# A helical minibinder against a methyl-accepting chemotaxis protein

Target, a methyl-accepting chemotaxis protein sequence from Gammaproteobacteria: HETFNGRALVELQVGSIQRLADEIDQSVTVINQLASDSASISQVLDVIKGIAEQTNLLALNAAIEAARAGEQGRGFAVVADEVRNLAKRTQQSTEEIEKMIAKLQGGVGAAVKTMHSSHSMA

Starting binder, 70 residues: SREVGRRSIAFARAIRAGVSEAEAVIDRFEREKGDRMTPEERRFPRDMRERLEELRVNARKLERLARRLL

Backbone model:
Amino acid sequence: HETFNGRALVELQVGSIQRLADEIDQSVTVINQLASDSASISQVLDVIKGIAEQTNLLALNAAIEAARAGEQGRGFAVVADEVRNLAKRTQQSTEEIEKMIAKLQGGVGAAVKTMHSSHSMA
Amino acid sequence: SREVGRRSIAFARAIRAGVSEAEAVIDRFEREKGDRMTPEERRFPRDMRERLEELRVNARKLERLARRLL
């Protein structure tokens, strides 16, 4: 009677430990996918940032040429200003999202370490 | 991560809207100048449209990738 109850309790404890290990493995897989997706987004943001910097410089040169032309350059100045404003907003928003991604990547790294340690103990 | 995804999608859409607006301003400038454009006034719209198209392409990529965080 007690031998049967003792074995049943041990079997339930082993089953619970195995389910925990499986859930940790699944969580690690999801977190690694999140890390990969975040890195891909960061890579595209770097490209967008570079294009915005190039666009800002091109628009600045256009604004200088428009100023040299005086009244004849007023239409060109409007174009240069609009494009430059877009480039500056793009640069600023890129930096804001990069900060959010950096925090996400740090949290992912910490979570991976924690889950790896927990899985090793199970 | 949904927050990053949502904000990245909104940003990608804002880029595309800004690109369209800048293209409209360029189009208006070209119509108003016609054949009186200086060499710089001819080169700038071409170069700028290339940069704007690069922004549009990469904004579409960003939106696609960001949806994976939702």
């Amino acid at each position: 009677h007690e031998t049967f109850n003792g074995r049943a309790l041990v079997e339930l404890q082993v089953g619970s430990i195995q389910r925990l290990a499986d859930e940790i493995d699944q969580s690690v897989t999801v977190i690694n996918q999140l890390a990969s997706d975040s890195a891909s987004i960061s890579q595209v943001l770097d490209v967008i940032k570079g294009i915005a910097e190039q666009t800002n410089l091109l628009a600045l040169n256009a604004a200088i040429e428009a100023a040299r032309a005086g009244e004849q350059g007023r239409g060109f100045a409007v174009v240069a200003d609009e494009v430059r404003n877009l480039a500056k907003r793009t640069q600023q928003s890129t930096e804001e999202i990069e900060k959010m991604i950096a925090k996400l990547q740090g949290g992912v790294g910490a979570a991976v370490k924690t889950m790896h340690s927990s899985h090793s103990m199970a | 991560s949904r927050e990053v995804g949502r904000r990245s999608i909104a940003f990608a859409r804002a880029i595309r809207a800004g690109v369209s607006e800048a293209e409209a301003v360029i189009d208006r400038f070209e119509r108003e100048k016609g054949d009186r454009m200086t060499p710089e006034e001819r080169r700038f719209p071409r170069d700028m449209r290339e940069r704007l198209e690069e922004l549009r392409v990469n904004a579409r990529k960003l939106e696609r990738l960001a949806r994976r965080l939702l």

The site is a long helical surface. Its hydrophobic residues include target I41, L45, I48, L58, F76, V79 and I97, with acidic ones such as D37 and E82 alongside. The binder lays two helices against it. All structures and binding effects here are computed rather than measured, and they may be mistaken.

Each step makes one mutation in the binder and compares the result with the parent sequence, the best design up to that point. A mutation is carried forward only if it is predicted to improve on that parent.

## The two ends of the interface

The first step changes R to H at position 68, in the second helix, where the arginine rests against target D37 and forms a salt bridge with it. The variant's predicted interaction loses strength against the parent sequence. H68 still touches D37, but the salt bridge is gone. Histidine is shorter and mostly uncharged at neutral pH, which probably makes it a poorer partner for aspartate.

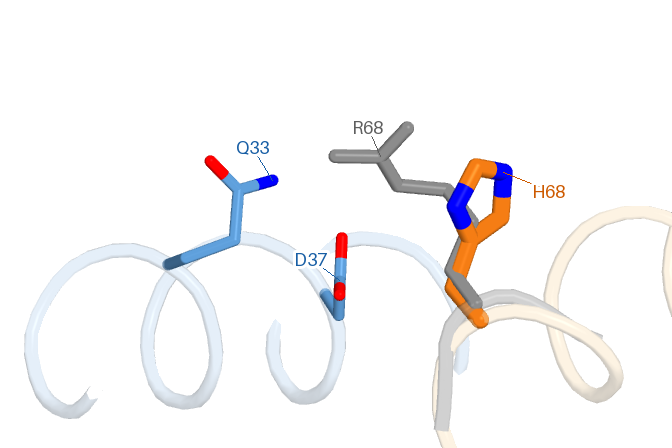
R to H at position 68 near target Q33 and D37, with the old side chain in gray, the new one in orange and target residues in blue. Throughout, dashed lines are the polar contacts of just the one model drawn; the discussion ignores those that don't recur across predictions.

At the opposite end of the interface, binder E41 lies against target F76. Changing E to Q at position 41 is predicted to be a large setback. Q41 keeps that contact, and binder R51 gains one with target Q54, so the contacts do not explain the loss. One possibility is that the negative charge steadies the helix, whose next residues are arginines.

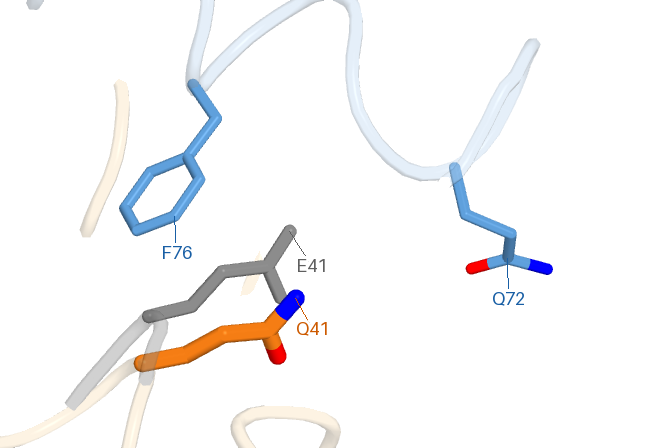
E to Q at position 41, with target Q72 and F76.

The next mutation is A to V at position 66, where the alanine only grazes target I41. Relative to the parent sequence, it makes the modelled interaction weaker. V66 settles against I41, but binder S1 leaves target L34 and L104, and binder R68 loses its packing against target D37. The added bulk may displace the neighboring ends of the binder chain.

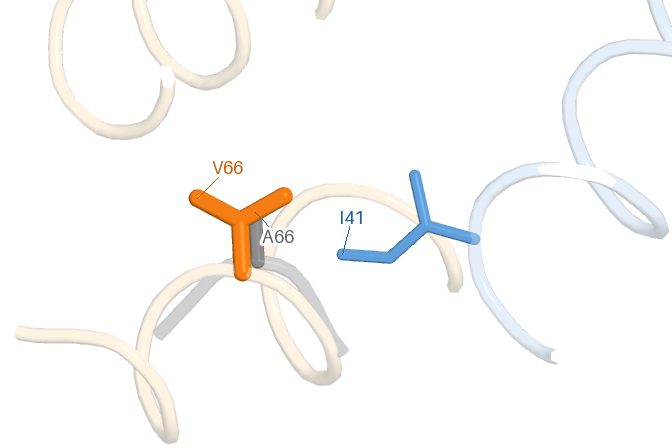
A to V at position 66, with target I41.

Another step changes R to L at position 68, again replacing the salt-bridge partner of target D37. With this mutation, the binder is expected to hold the target much less avidly. L68 touches D37 without any charge pairing, and binder L65 loses target V44. Both substitutions here suggest that the positive charge matters, and leucine may cost more because it cannot even hydrogen-bond to the carboxylate.

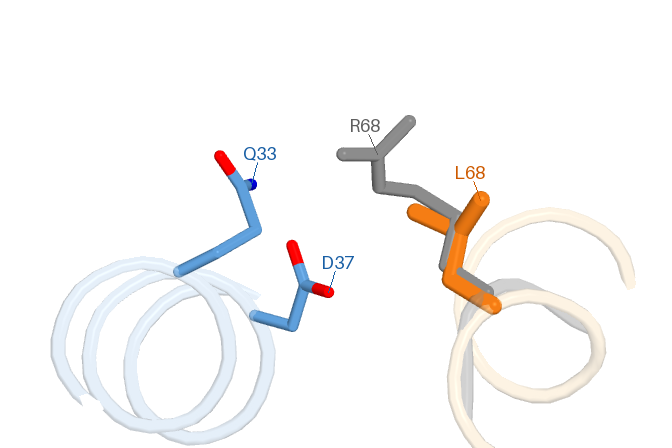
R to L at position 68, with target Q33 and D37.

Binder S1, in the loop at the start of the chain, contacts target L34 and L104. The mutation S to I at position 1 is classed by the prediction as strongly affinity-reducing. I1 meets the same leucines, apparently a good hydrophobic match, and the contacts offer no explanation. Serine often caps the start of a helix, a role isoleucine fills poorly.

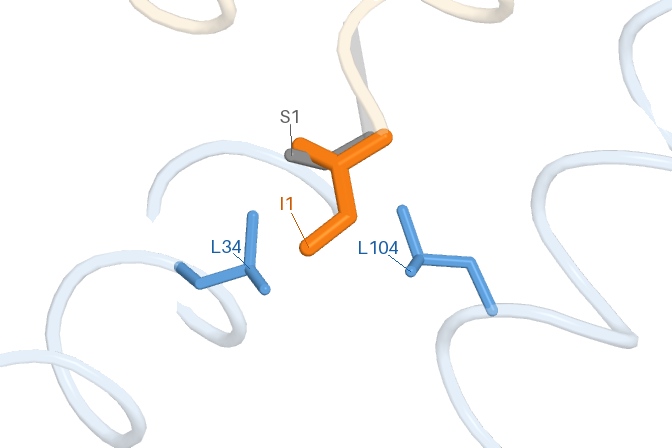
S to I at position 1, with target L34 and L104.

## The middle of the binding face

In the first helix, binder A22 lightly brushes target E82, V83 and L86. Changing A to V at position 22 gives a binder predicted to be on par with the parent sequence, and the alanine stays. V22 makes fuller contact with those same residues. Any gain may be offset by crowding or by valine's lower preference for helices.

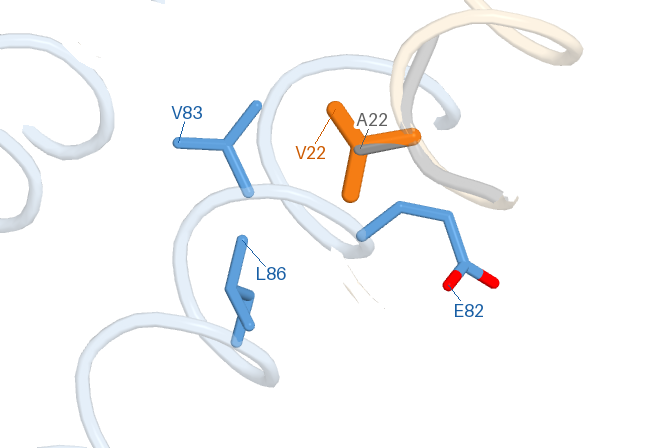
A to V at position 22, with target E82, V83 and L86.

The next step changes F to L at position 11, where the ring spans target L45, T90, S93, T94 and I97. The variant's computed interaction loses a great deal of strength. L11 retains only S93 and I97. Binder E3, R7 and I15 pick up target M100, I97 and T90, respectively, without making up the loss. Leucine is probably too small to cover the surface that the ring fills.

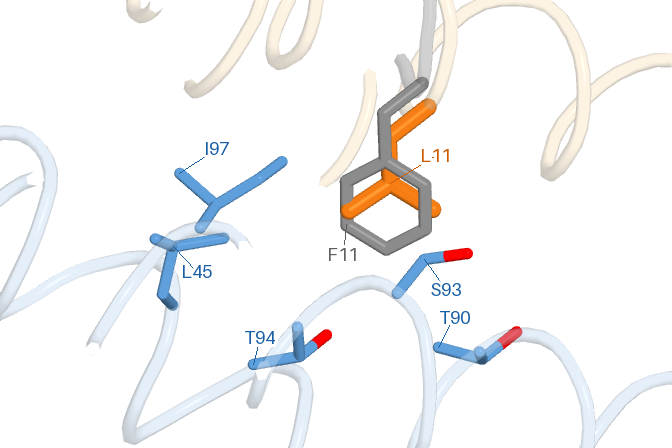
F to L at position 11, with target L45, T90, S93, T94 and I97.

Binder L52, in the second helix, makes only marginal contact with target L86. L to M at position 52 is predicted to be a wash, and is not kept. M52 skims target V83 instead, while binder E3, F44 and R51 gain contacts with target M100, V83 and I51, respectively. The position seems peripheral enough to accept either hydrophobic side chain.

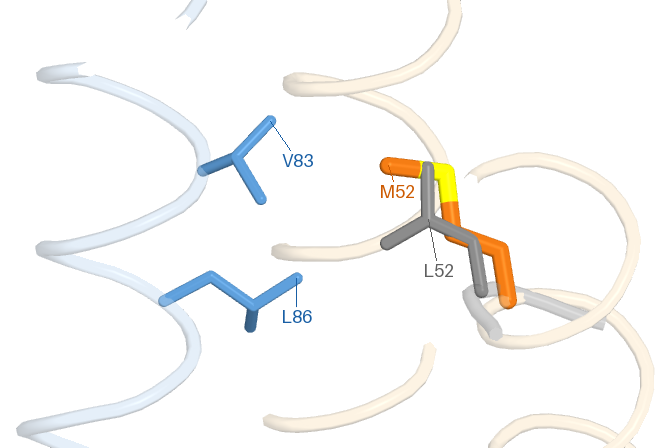
L to M at position 52, with target V83 and L86.

Its neighbor, binder R51, has glancing contacts with target I51, Q54, T55 and L58. Relative to the parent sequence, R to T at position 51 makes the predicted interaction much weaker. T51 packs against T55 and L58 but no longer reaches the target's I51 or Q54. Arginine's reach may matter more than its light contacts suggest, and a β-branched threonine may also unsettle the helix.

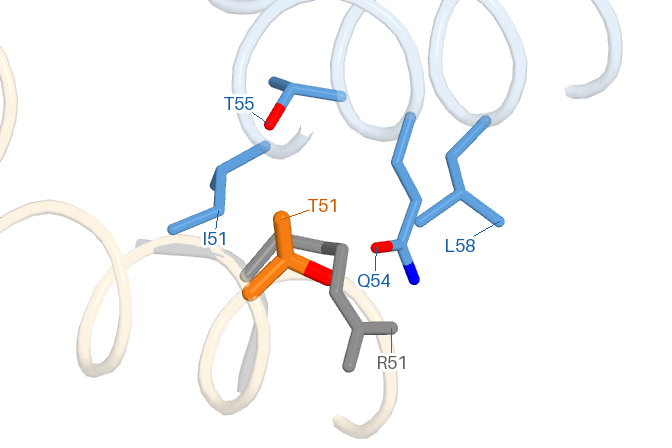
R to T at position 51, with target I51, Q54, T55 and L58.

## The surface around target Q72 and F76

Late in the first helix, binder K33 just reaches target Q72. With K to H at position 33, the binder is expected to bind far less avidly. The variant yields no reliable bound structure, so its contacts cannot be read. Lysine's length or charge may be needed, but the cause remains uncertain.

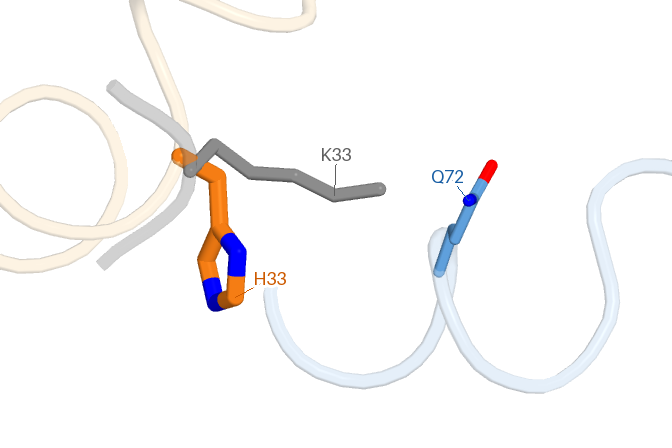
K to H at position 33, with target Q72.

One helical turn earlier, binder F29 lies over target G75, F76 and V79. The mutation F to R at position 29 falls, by prediction, in the strongly affinity-reducing class. Here too, the binder cannot be placed with confidence. A flat ring suits the space over a glycine flanked by nonpolar residues, whereas an arginine would probably have to bury its charge there.

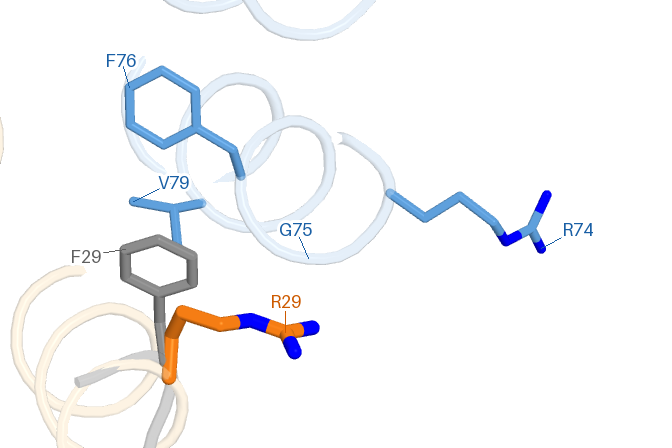
F to R at position 29, with the variant overlaid on the parent's pose beside target R74, G75, F76 and V79.

Binder P45 sits within the second helix and has no consistent contact with the target. Changing P to N at position 45 gives a binder predicted to be better than the parent sequence. N45 only brushes target F76 and V79, and binder N58 gains target V47. The benefit may lie mainly in the backbone, since asparagine supplies the helical hydrogen bond that proline cannot donate. This variant becomes the parent sequence.

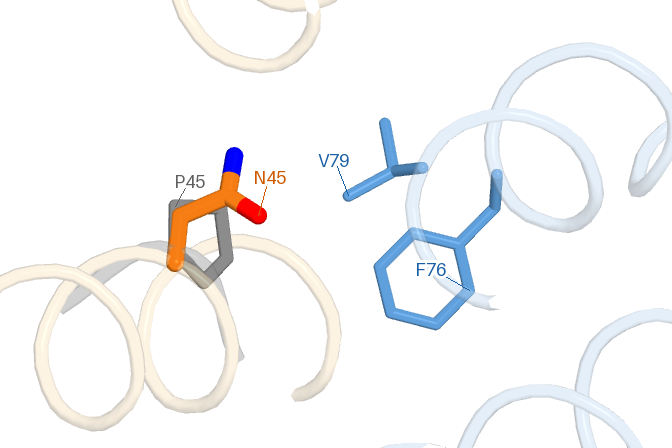
P to N at position 45, with target F76 and V79.

## The flanks of the helices

The next step changes A to R at position 14, a first-helix position with no lasting target contact. The variant's modelled interaction loses strength against the parent sequence, which now carries N45. R14 barely reaches target S93, and binder R51 loses its contact with target L58. The arginine forms no salt bridge, so it may add bulk and charge for little return.

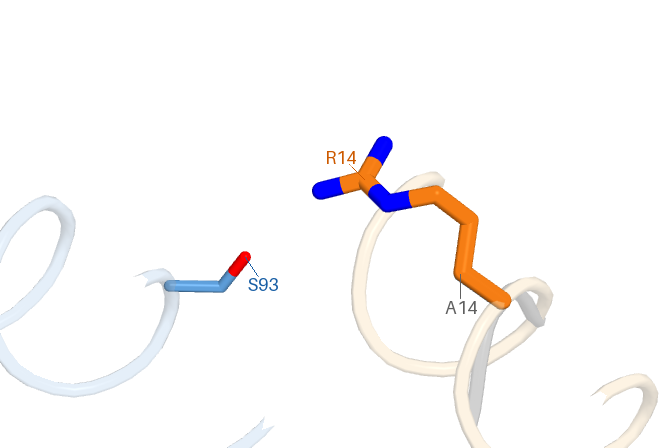
A to R at position 14, with target S93.

Binder A66, lightly touching target I41, is then changed again. A to L at position 66 is predicted to be a setback. L66 packs against I41, binder F11 gains target E96, and binder I15 gains target T90 and S93. However, F11 loses target L45, and binder S1 comes away from target L34 and L104. Valine dislodges S1 as well, which suggests that larger side chains here shift the start of the first helix.

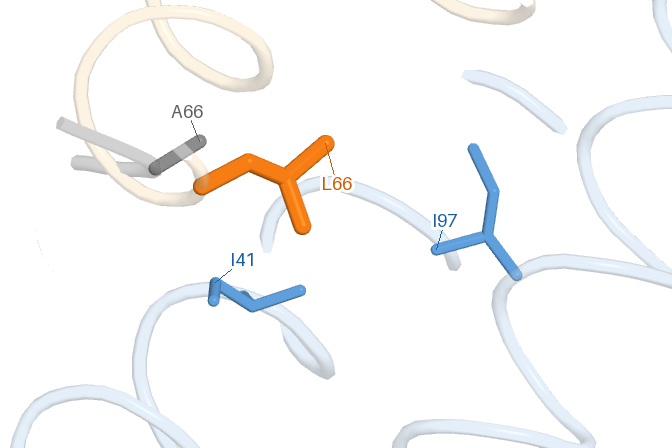
A to L at position 66, with target I41 and I97.

Binder E21 lies close to target E82, a pairing of like charges. Relative to the parent sequence, E to P at position 21 makes the computed interaction weaker. P21 removes the charge opposition and only grazes E82. A proline in the first helix probably costs more than that relief is worth, in keeping with the result at position 45.

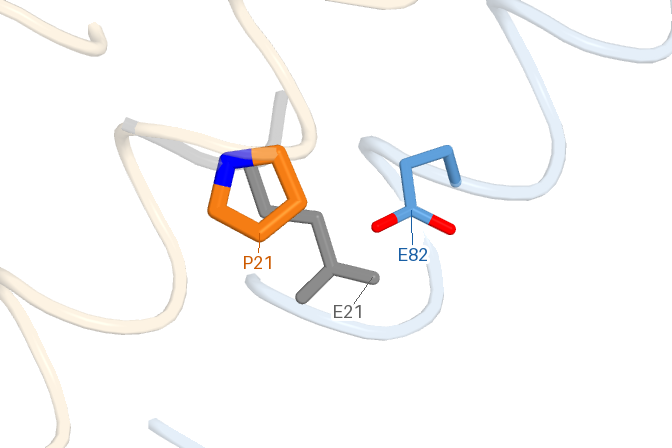
E to P at position 21, with target E82.

In the second helix, binder E54 leans on target I51. With E to R at position 54, the binder is expected to bind much as before, and the glutamate is retained. R54 makes the same contact. The isoleucine probably meets the nonpolar stem of either side chain, leaving the sign of the charge unimportant.

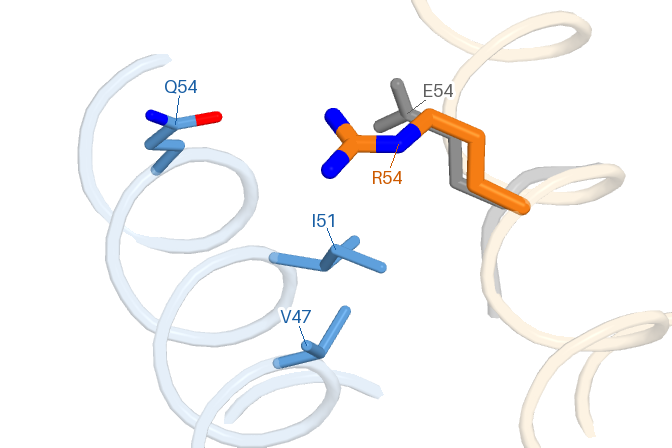
E to R at position 54, with target V47, I51 and Q54.

## The face from target L58 to L86

In the parent sequence, binder F44 nestles among target L58, A59, A62, F76 and V79. The mutation F to Y at position 44 is classed by the prediction as affinity-enhancing. Y44 keeps L58, A62 and F76, and exchanges A59 and V79 for the polar N61 and E65. Binder I15, D47 and R51 gain target T90, L58 and T55, respectively, while binder M48 loses target T55 and binder N58 loses target V47. Tyrosine plausibly suits this boundary by keeping a ring on the nonpolar patch and offering a hydroxyl to its polar edge, although no specific hydrogen bond is established. Y44 joins N45 in the parent sequence.

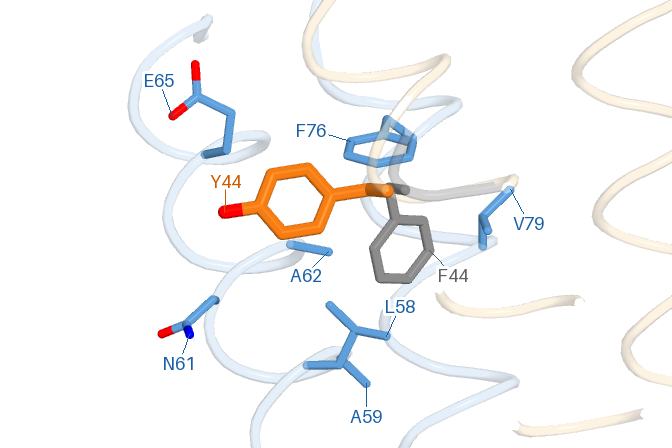
F to Y at position 44, with target L58, A59, N61, A62, E65, F76 and V79.

Binder A22 still touches target E82, V83 and L86 only lightly. Changing A to L at position 22 gives a binder predicted to be far poorer than the parent sequence. L22 presses against those residues, but binder I15 loses target T90, binder V25 loses target V78, and binder E21 moves away from target E82. The space apparently tolerates valine, tested in an earlier parent, whereas leucine may lever the first helix out of place.

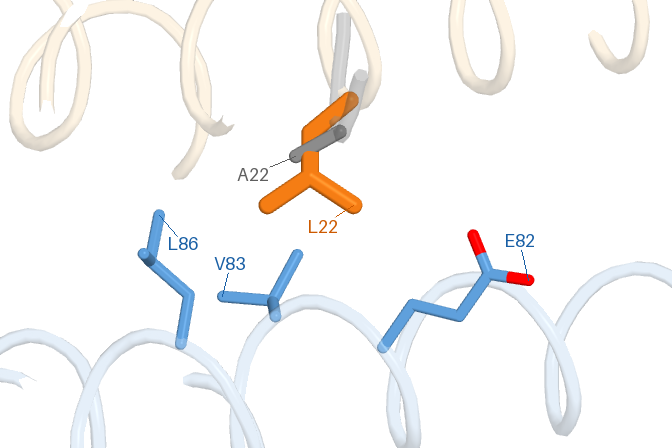
A to L at position 22, with target E82, V83 and L86.

## The interface as a whole

The best design combines P to N at position 45 with F to Y at position 44. It is predicted to bind far better than the starting binder, and its interface is modelled with confidence.

Final binder: SREVGRRSIAFARAIRAGVSEAEAVIDRFEREKGDRMTPEERRYNRDMRERLEELRVNARKLERLARRLL

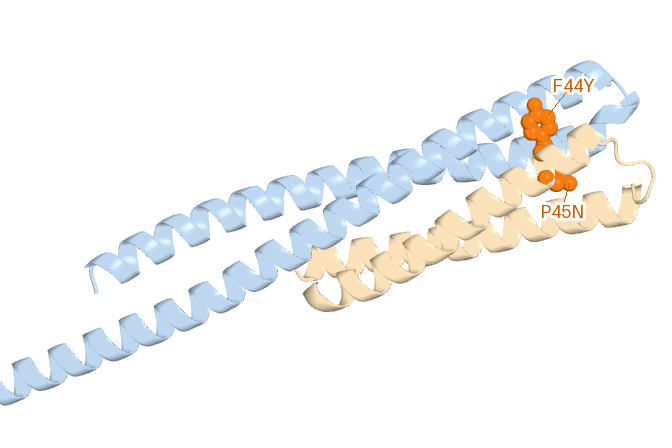
The final complex, with the target in pale blue, the binder in pale orange and the side chains that differ from the start as orange spheres.

The predictions favor aromatic side chains at three binder positions: F11 across the patch from target L45 to I97, F29 over target G75, F76 and V79, and Y44 where target L58 and F76 border N61 and E65. Binder M48, L55, L62, L65 and L69 continue the hydrophobic contact along the second helix, though none is tested by mutation.

Around this core, the predictions favor a positive R68 facing target D37, a long R51 near target T55, and K33, which in the final model hydrogen-bonds to the backbone of target Q72. They also prefer binder S1 and E41 to the alternatives tried, for reasons the contacts leave open. Positions 52 and 54 appear more tolerant.

The changes to avoid, on these predictions, are proline at position 21 or 45, arginine at 14 or 29, a smaller side chain at 11, and growth beyond alanine at 66 or beyond valine at 22. This target appears to reward unbroken helices and well-fitted rings, while a side chain enlarged to make closer contact can cost contacts elsewhere.